Target, a ParB/Sulfiredoxin domain-containing protein from a viral metagenome: MKKEQYKDLGTYYVDWLGEERPLIDLLIDDIYCKHESDYSKYHNNYRNQLIDLLYNTENKRFLIERERNNRLVEILKETGKLYPIAIFDYDKGFMCVDGHHRIMAHLTLKYDYIPAIIYNDCHEAGLAKANAINTDYYKDLMEIDKQIHKEN

Starting design, a minibinder of 64 residues: EDEWHYYYFEVDGKEIDIEKSEDETLIIIIDRDGNAIVIVIDKNGKQIISIKDKNGTITTFERN

Predicted structure:
Amino acid sequence: MKKEQYKDLGTYYVDWLGEERPLIDLLIDDIYCKHESDYSKYHNNYRNQLIDLLYNTENKRFLIERERNNRLVEILKETGKLYPIAIFDYDKGFMCVDGHHRIMAHLTLKYDYIPAIIYNDCHEAGLAKANAINTDYYKDLMEIDKQIHKEN
Amino acid sequence: EDEWHYYYFEVDGKEIDIEKSEDETLIIIIDRDGNAIVIVIDKNGKQIISIKDKNGTITTFERN
């Protein structure tokens, strides 16, 4: 059975823009993370990245990312939501600029969809990431990283 | 290859995100005080540079 690509959730007022942007519940499998060329035999996707996040023991960076994912998963369990990811429409699909960790947390909990704000282009989505630093989500993430680095 | 590649690392308390495709490169540098630089470089080398200070003021300019 085919899943719907995305559901319209209305608009999100973006305070640093002073404007509204579309808000959607986006099928994670449709977020562009794939190589789409005639010379590649397979596509990278977030589900394959999750396998590395959960099970790769070769790179110590995955210890940090795994702990970060565990914490985001706990927040998502407790609240039912995380701050929407920042995407833009690229010729091959929607590209995520801010929210790669939130995608991993959703996939860990077996969610198919993630809330996303659609920005006009990669520059605007980049500004969205720059403005996210003051959110409680980002501050909590920074504290998690400090504790992990102290213990390692 | 015609895909976006994502790189993330931290240097001296700054977060650096690089997303690169064949057609453009997005660079985001964010410090802990809330200052940020967002750079988009197109395939011709033209740059759009936005500087956000800790008060949220954004200044944008172009460079060839």
């Amino acid at each position: 059975m085919k899943k719907e690509q995305y559901k319209d959730l209305g608009t999100y007022y973006v305070d640093w823009l002073g404007e509204e942007r579309p808000l959607i519940d986006l099928l994670i499998d449709d977020i562009y993370c794939k190589h789409e060329s005639d010379y590649s035999k397979y596509h990278n996707n977030y589900r394959n990245q999750l396998i590395d996040l959960l099970y790769n023991t070769e790179n110590k960076r995955f210890l940090i990312e795994r702990e970060r994912n565990n914490r985001l998963v706990e927040i998502l369990k407790e609240t039912g939501k995380l701050y929407p990811i920042a995407i833009f429409d690229y010729d091959k699909g929607f590209m995520c600029v801010d929210g790669h960790h939130r995608i991993m947390a959703h996939l860990t909990l077996k969610y198919d969809y993630i809330p996303a704000i659609i920005y006009n282009d990669c520059h605007e989505a980049g500004l969205a990431k720059a403005n996210a630093i003051n959110t409680d989500y980002y501050k909590d993430l920074m504290e998690i990283d400090k504790q992990i680095h102290k213990e390692n | 290859e015609d895909e976006w590649h994502y790189y993330y690392f931290e240097v001296d308390g700054k977060e650096i995100d690089i997303e690169k495709s064949e057609d453009e490169t997005l660079i985001i540098i964010i410090d802990r005080d809330g200052n940020a630089i967002v750079i988009v470089i197109d395939k011709n080398g033209k740059q759009i540079i936005s500087i956000k200070d800790k008060n949220g003021t954004i200044t944008t300019f172009e460079r060839n």

The site combines a helix with a group of strands and loops. The target's helix runs through C122, H123, G126, L127, K129 and A130, and the binder covers it with a sheet whose side chains are largely hydrophobic, including L26, I28, I30, A36, V38 and V40. Nearby, the binder's W4 lies among the target's Y32, F88, Y90 and M95. All structures and binding outcomes here are computed predictions, not laboratory measurements.

Modeling suggests that, with Y8W+L26V, the binder loses much of its affinity for the target. In the starting design, Y8 on the first strand only grazes the target's R61 and R68, while L26 on the third strand rests against its V97 and G126. The variant cannot be placed on the target with confidence, so there are no new contacts to read. Tryptophan adds bulk and valine shortens a hydrophobic side chain, and either could be responsible.

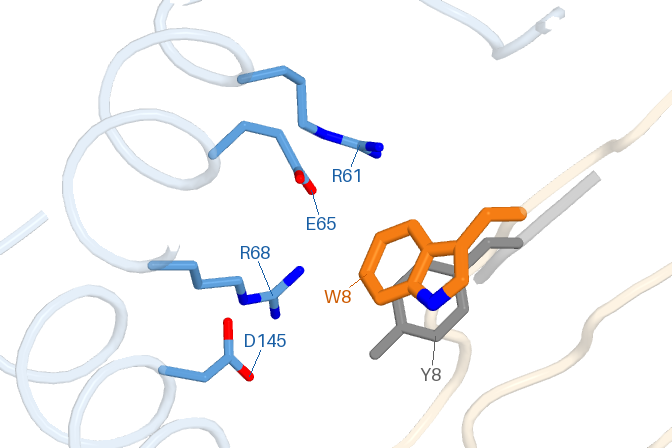
The Y8W swap near the target's R61, E65, R68 and D145, with the old side chain in gray, the new one in orange and target residues in blue. In every panel, a dashed line is a polar contact in that particular model; only those that persist from model to model count as bonds in the text.

The thing to know about E10K is that it is predicted to weaken the interaction. The binder's E10, on the first strand, sits near the target's D145, so reversing its charge might seem to relieve a repulsion. But K10 finds no steady partner, and the binder's E3 loses its contact with the target's Y32. The target also has arginines in this area, which may make it less welcoming to lysine than D145 alone suggests.

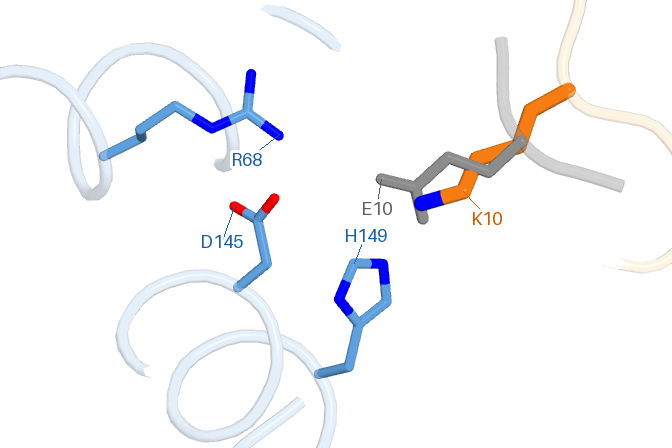
The E10K swap, shown with the target's R68, D145 and H149.

Set against the best design so far, still the starting one, E3Y+I30V has inferior predicted binding. In the binder's opening loop, E3 touches the target's Y32 and K34, whereas tyrosine keeps only K34. On the third strand, I30 reaches the target's K129 and I133, and the shorter valine keeps only I133. Some polar contacts appear elsewhere, but the salt bridge from the binder's E15 to the target's K129 goes. Both swaps thin the local packing, and their effects cannot be separated.

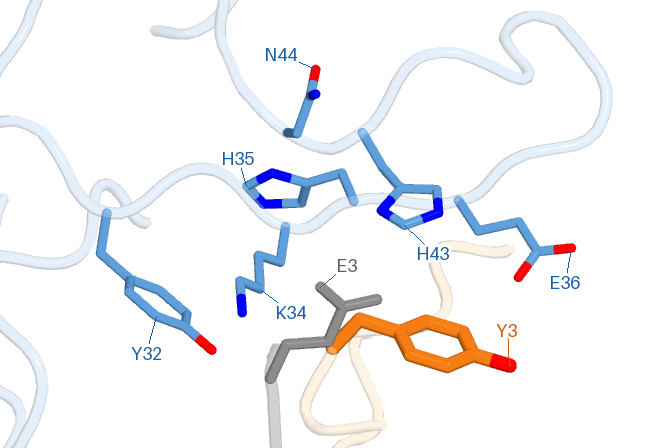
The E3Y swap, with target residues including Y32, K34, H35 and E36.

L26M+D31V comes out as strongly affinity-reducing in the prediction. Methionine replaces the binder's branched leucine over the target's V97 and G126 with a longer, more flexible chain. The binder's D31, also on the third strand, has no steady target contact, though changing it could affect the fold. No reliable bound arrangement emerges, and the loss cannot be assigned to either swap.

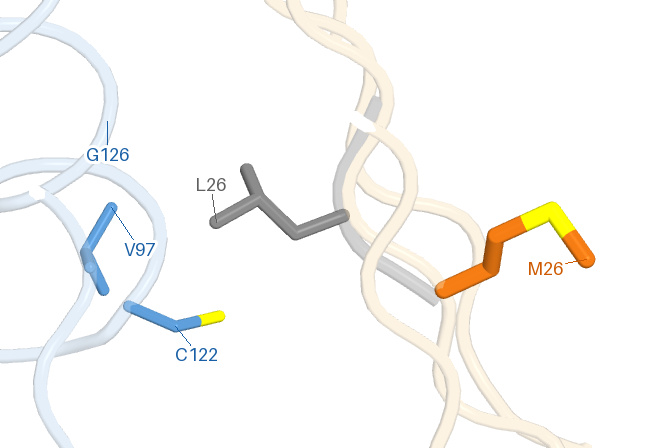
The L26M swap, with the variant laid onto the earlier design's pose beside the target's V97, C122 and G126.

With E1Q+L26A in place, the binder is predicted to underperform the best design so far. Neither glutamate nor glutamine at the binder's first position holds a target contact. Alanine at 26 gives up the target's V97 and G126 and just brushes C122, which the binder's V40 no longer touches. New backbone hydrogen bonds form to the target's Y32 and D38, but the lost hydrophobic packing probably matters more.

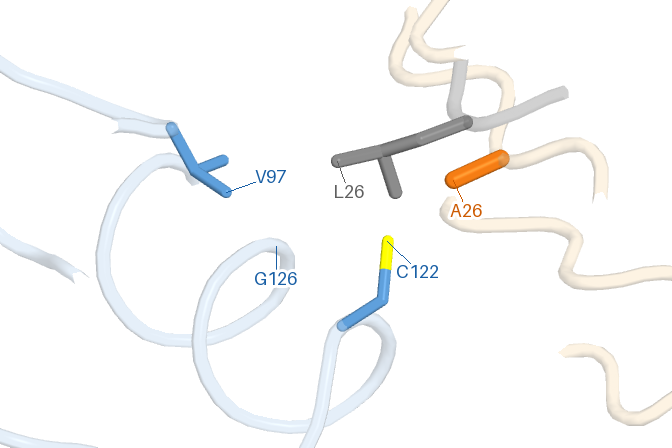
The L26A swap, shown with the target's V97, C122 and G126.

Per the model, L26H lowers affinity sharply. Here the change at binder position 26 stands alone, and it leaves no trustworthy picture of the complex. Leucine covers the target's V97 and G126, a nonpolar patch that offers little to satisfy histidine's polar ring nitrogens.

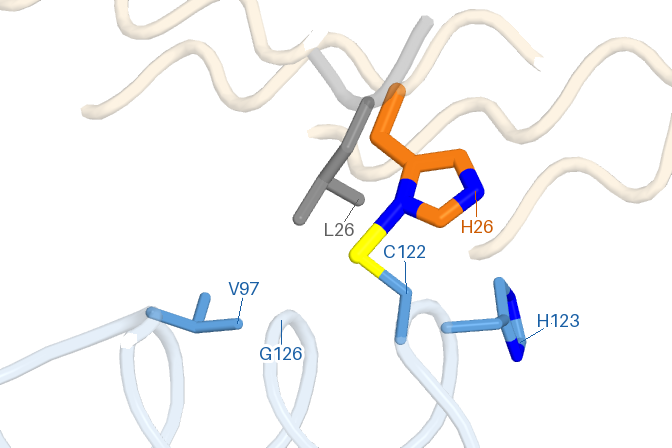
The L26H swap, shown with the target's V97, C122, H123 and G126.

Modeling suggests that L26F costs the binder much of its affinity. Again the leucine's contacts with the target's V97 and G126 give way to an uncertain placement. Phenylalanine is thoroughly hydrophobic, so greasiness alone is not enough. Glycine has no side chain and lets a partner come very close to the helix, and the likeliest reading of the variants at 26 is that this space suits leucine's particular size and shape.

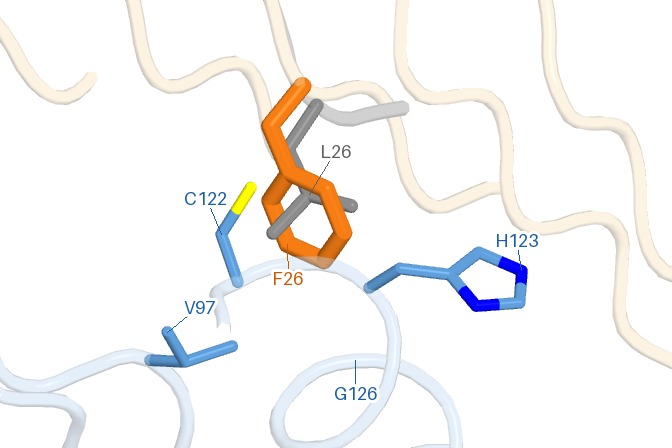
The L26F swap, shown with the target's V97, C122, H123 and G126.

The main point about D31E+S50N is that it greatly weakens the predicted interaction. The binder's S50, on the fifth strand, hydrogen-bonds to the target's H123, while D31 has no lasting partner on the target. Both swaps keep polarity and add bulk, yet the model cannot settle on a complex. Asparagine may not fit where serine does, but the change at 31 could also be to blame.

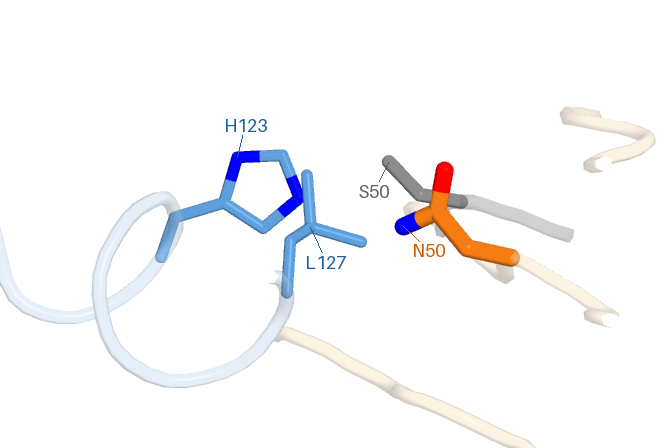
The S50N swap, shown with the target's H123 and L127.

Compared with the best design so far, D23K+I48L shows superior predicted binding. The binder's D23, in a loop, has no steady contact, but lysine there forms a salt bridge with the target's D91. On the fifth strand, leucine at 48 leans on the target's H123 just as isoleucine does. The binder's W4 also gains a backbone hydrogen bond to the target's Y32, while E3 loses its packing there. The new charge pair is the more visible explanation, though neither swap is tested alone. Both are carried forward.

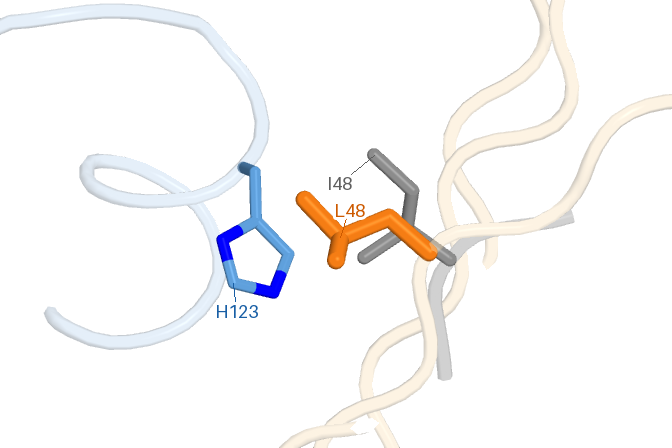
The I48L swap, shown with the target's H123.

The prediction marks E19F as affinity-enhancing. In the best design so far, E19 on the binder's second strand makes a salt bridge with the target's K34. Phenylalanine gives that up and settles against the target's M95, V97 and H100, and the binder's H5 picks up a hydrogen bond to the target's E36. Covering this largely nonpolar patch with a ring seems to be worth more than the charge pair. The swap is kept.

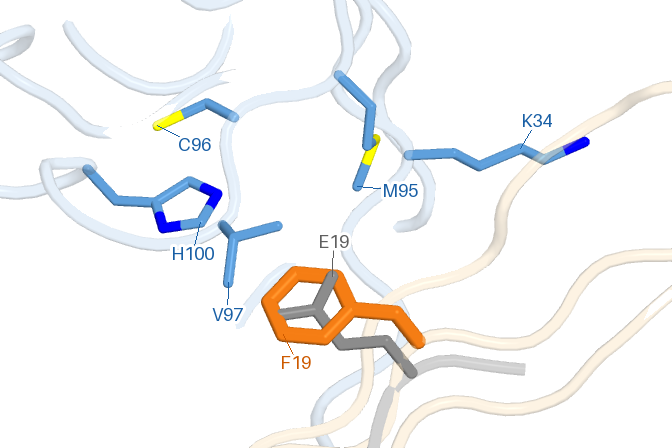
The E19F swap, shown with the target's K34, M95, C96, V97 and H100.

With D17E+F19V, the binder appears in the model to fall short of the best design so far. Glutamate at 17, on the second strand, preserves the salt bridge to the target's K129 and also reaches V97. Valine at 19 keeps the target's M95 but loses V97 and H100. This fits the idea that position 19 needs a large hydrophobic side chain, although D17E may contribute.

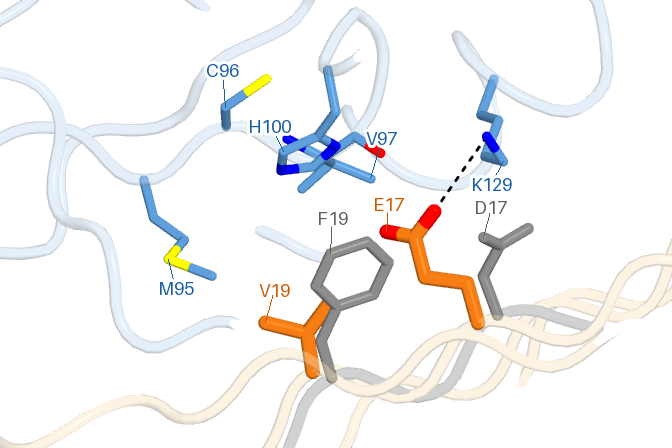
The F19V and D17E swaps, shown with the target's M95, C96, V97, H100 and K129.

According to the model, Y6E+S21R probably boosts affinity. The binder's position 6 already pairs backbone to backbone with the target's K34 and E36, like neighboring strands in a sheet. Glutamate keeps that pairing, drops tyrosine's contact with the target's H100 and adds a hydrogen bond to H35. On the second strand, S21 has no steady partner, whereas the long arginine lies against the target's Y90 and forms a salt bridge with D91. The strand pairing also extends, with the binder's Y8 bonding to the backbone of the target's E36 and D38. Either swap could drive the gain, and both are carried forward.

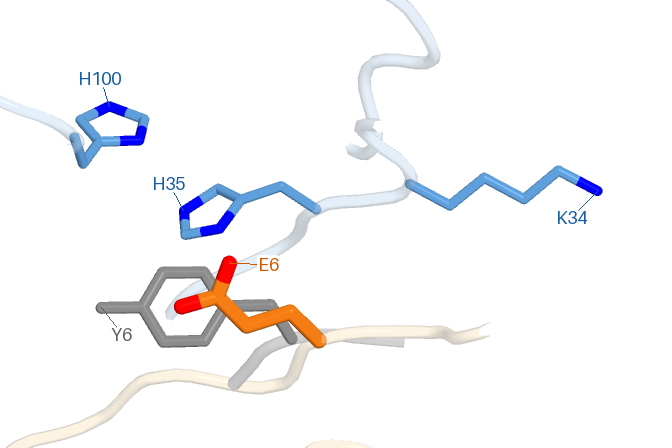
The Y6E swap, shown with the target's K34, H35 and H100.

Modeling suggests that, with K23R, the binder retains about the same affinity. Arginine in this loop does not hold lysine's salt bridge to the target's D91, and the binder's W4 slips away from the target's C122. Perhaps the bridge is dispensable now that the binder's R21 also pairs with D91. The best design so far keeps K23.

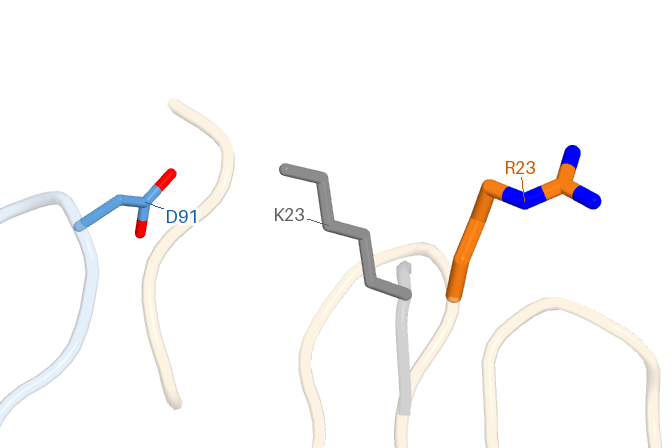
The K23R swap, shown with the target's D91.

What stands out about D17E+K52T is that it weakens the predicted interaction. Glutamate at binder position 17 maintains aspartate's contacts with the target's K129. On the fifth strand, K52 stretches along the target's A130 and N131, while the short threonine only skims them and L127. The binder's I58 also shifts from the target's L127 to W16. Lysine's long carbon chain may be useful packing material here, but D17E is again present and cannot be cleared.

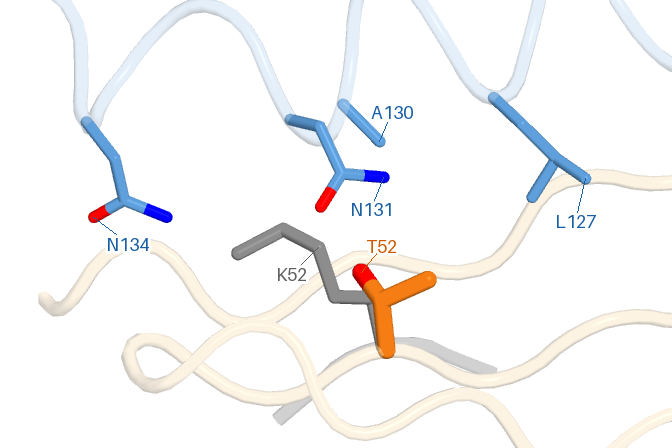
The K52T swap, shown with the target's L127, A130, N131 and N134.

Next to the best design so far, E6L+A36D has far inferior predicted binding. Leucine at binder position 6 keeps the backbone pairing and touches the target's K34, H35 and H100, but cannot hydrogen-bond to H35. On the fourth strand, aspartate replaces alanine against the target's A130, putting a charge on a nonpolar contact, which is usually costly. The binder's Y8 and E10 also lose their hydrogen bonds to the target's D38. Both swaps are plausible causes.

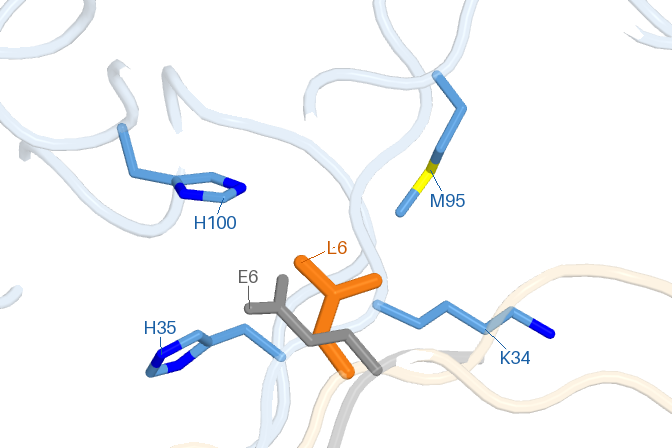
The E6L swap, shown with the target's K34, H35, M95 and H100.

E3K+E6N registers as roughly affinity-neutral in the prediction. Lysine at binder position 3 loses glutamate's hydrogen bond to the target's Y32 and salt bridge to K34, resting instead against Y32 and K92. Asparagine at 6 preserves both the backbone pairing and the hydrogen bond to the target's H35, which suggests that a negative charge is not essential there. The binder's E15 also loses its bridge to the target's K129, and the contacts do not explain why these losses cost so little. Neither swap is kept.

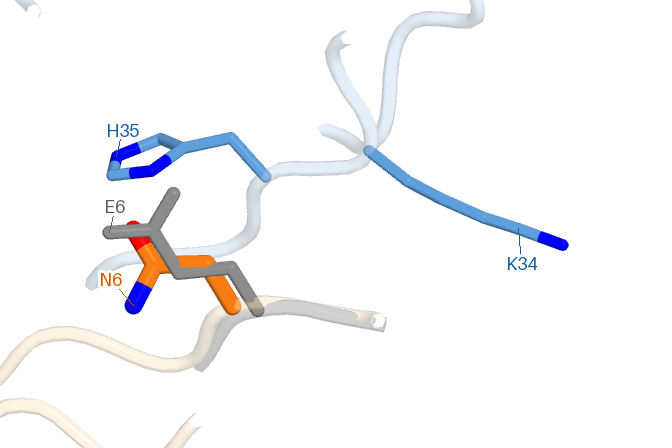
The E6N swap, shown with the target's K34 and H35.

The best design overall carries Y6E+E19F+S21R+D23K+I48L, and its sequence is: EDEWHEYYFEVDGKEIDIFKREKETLIIIIDRDGNAIVIVIDKNGKQLISIKDKNGTITTFERN

It is predicted to bind far better than the starting design, with a confidently modeled interface.

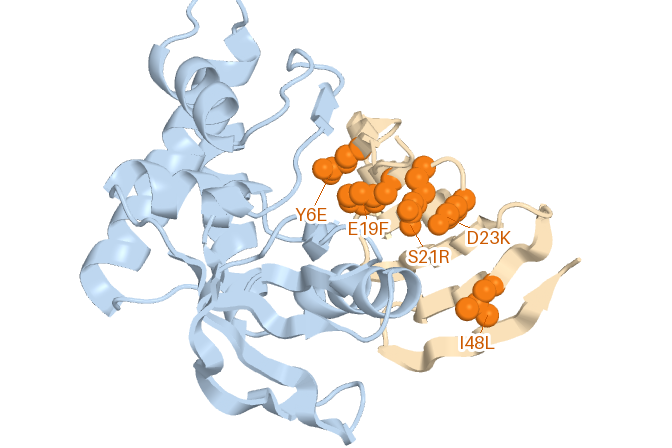
The whole final complex, with the target in pale blue, the binder in pale orange and the side chains that differ from the start as orange spheres.

The predictions favor a binder that fits closely over the target's helix. Leucine at binder position 26, against the target's V97, C122 and G126, is the clearest requirement, since every design that replaces it fares worse. Around it, they favor keeping the nonpolar I28, I30, A36, V38 and V40, along with S50 at the target's H123 and the long K52 along A130 and N131, though none of these is tested alone. Beside the helix, they favor phenylalanine at binder position 19 over the target's M95 and V97, while W4 stays among the target's aromatic residues throughout the improvements.

At the edges, the favored design pairs its first strand with the target's backbone from K34 to D38 and offers H35 a hydrogen-bonding side chain, glutamate or asparagine, from position 6. It meets the target's D91 with positive charge from binder positions 21 and 23, and the target's K129 and R61 with the acidic E15, D17 and E10. The predictions argue against rings at binder position 26 and lysine at 10 and, less directly, against shrinking 19, 26 or 52 or placing a charge at 36.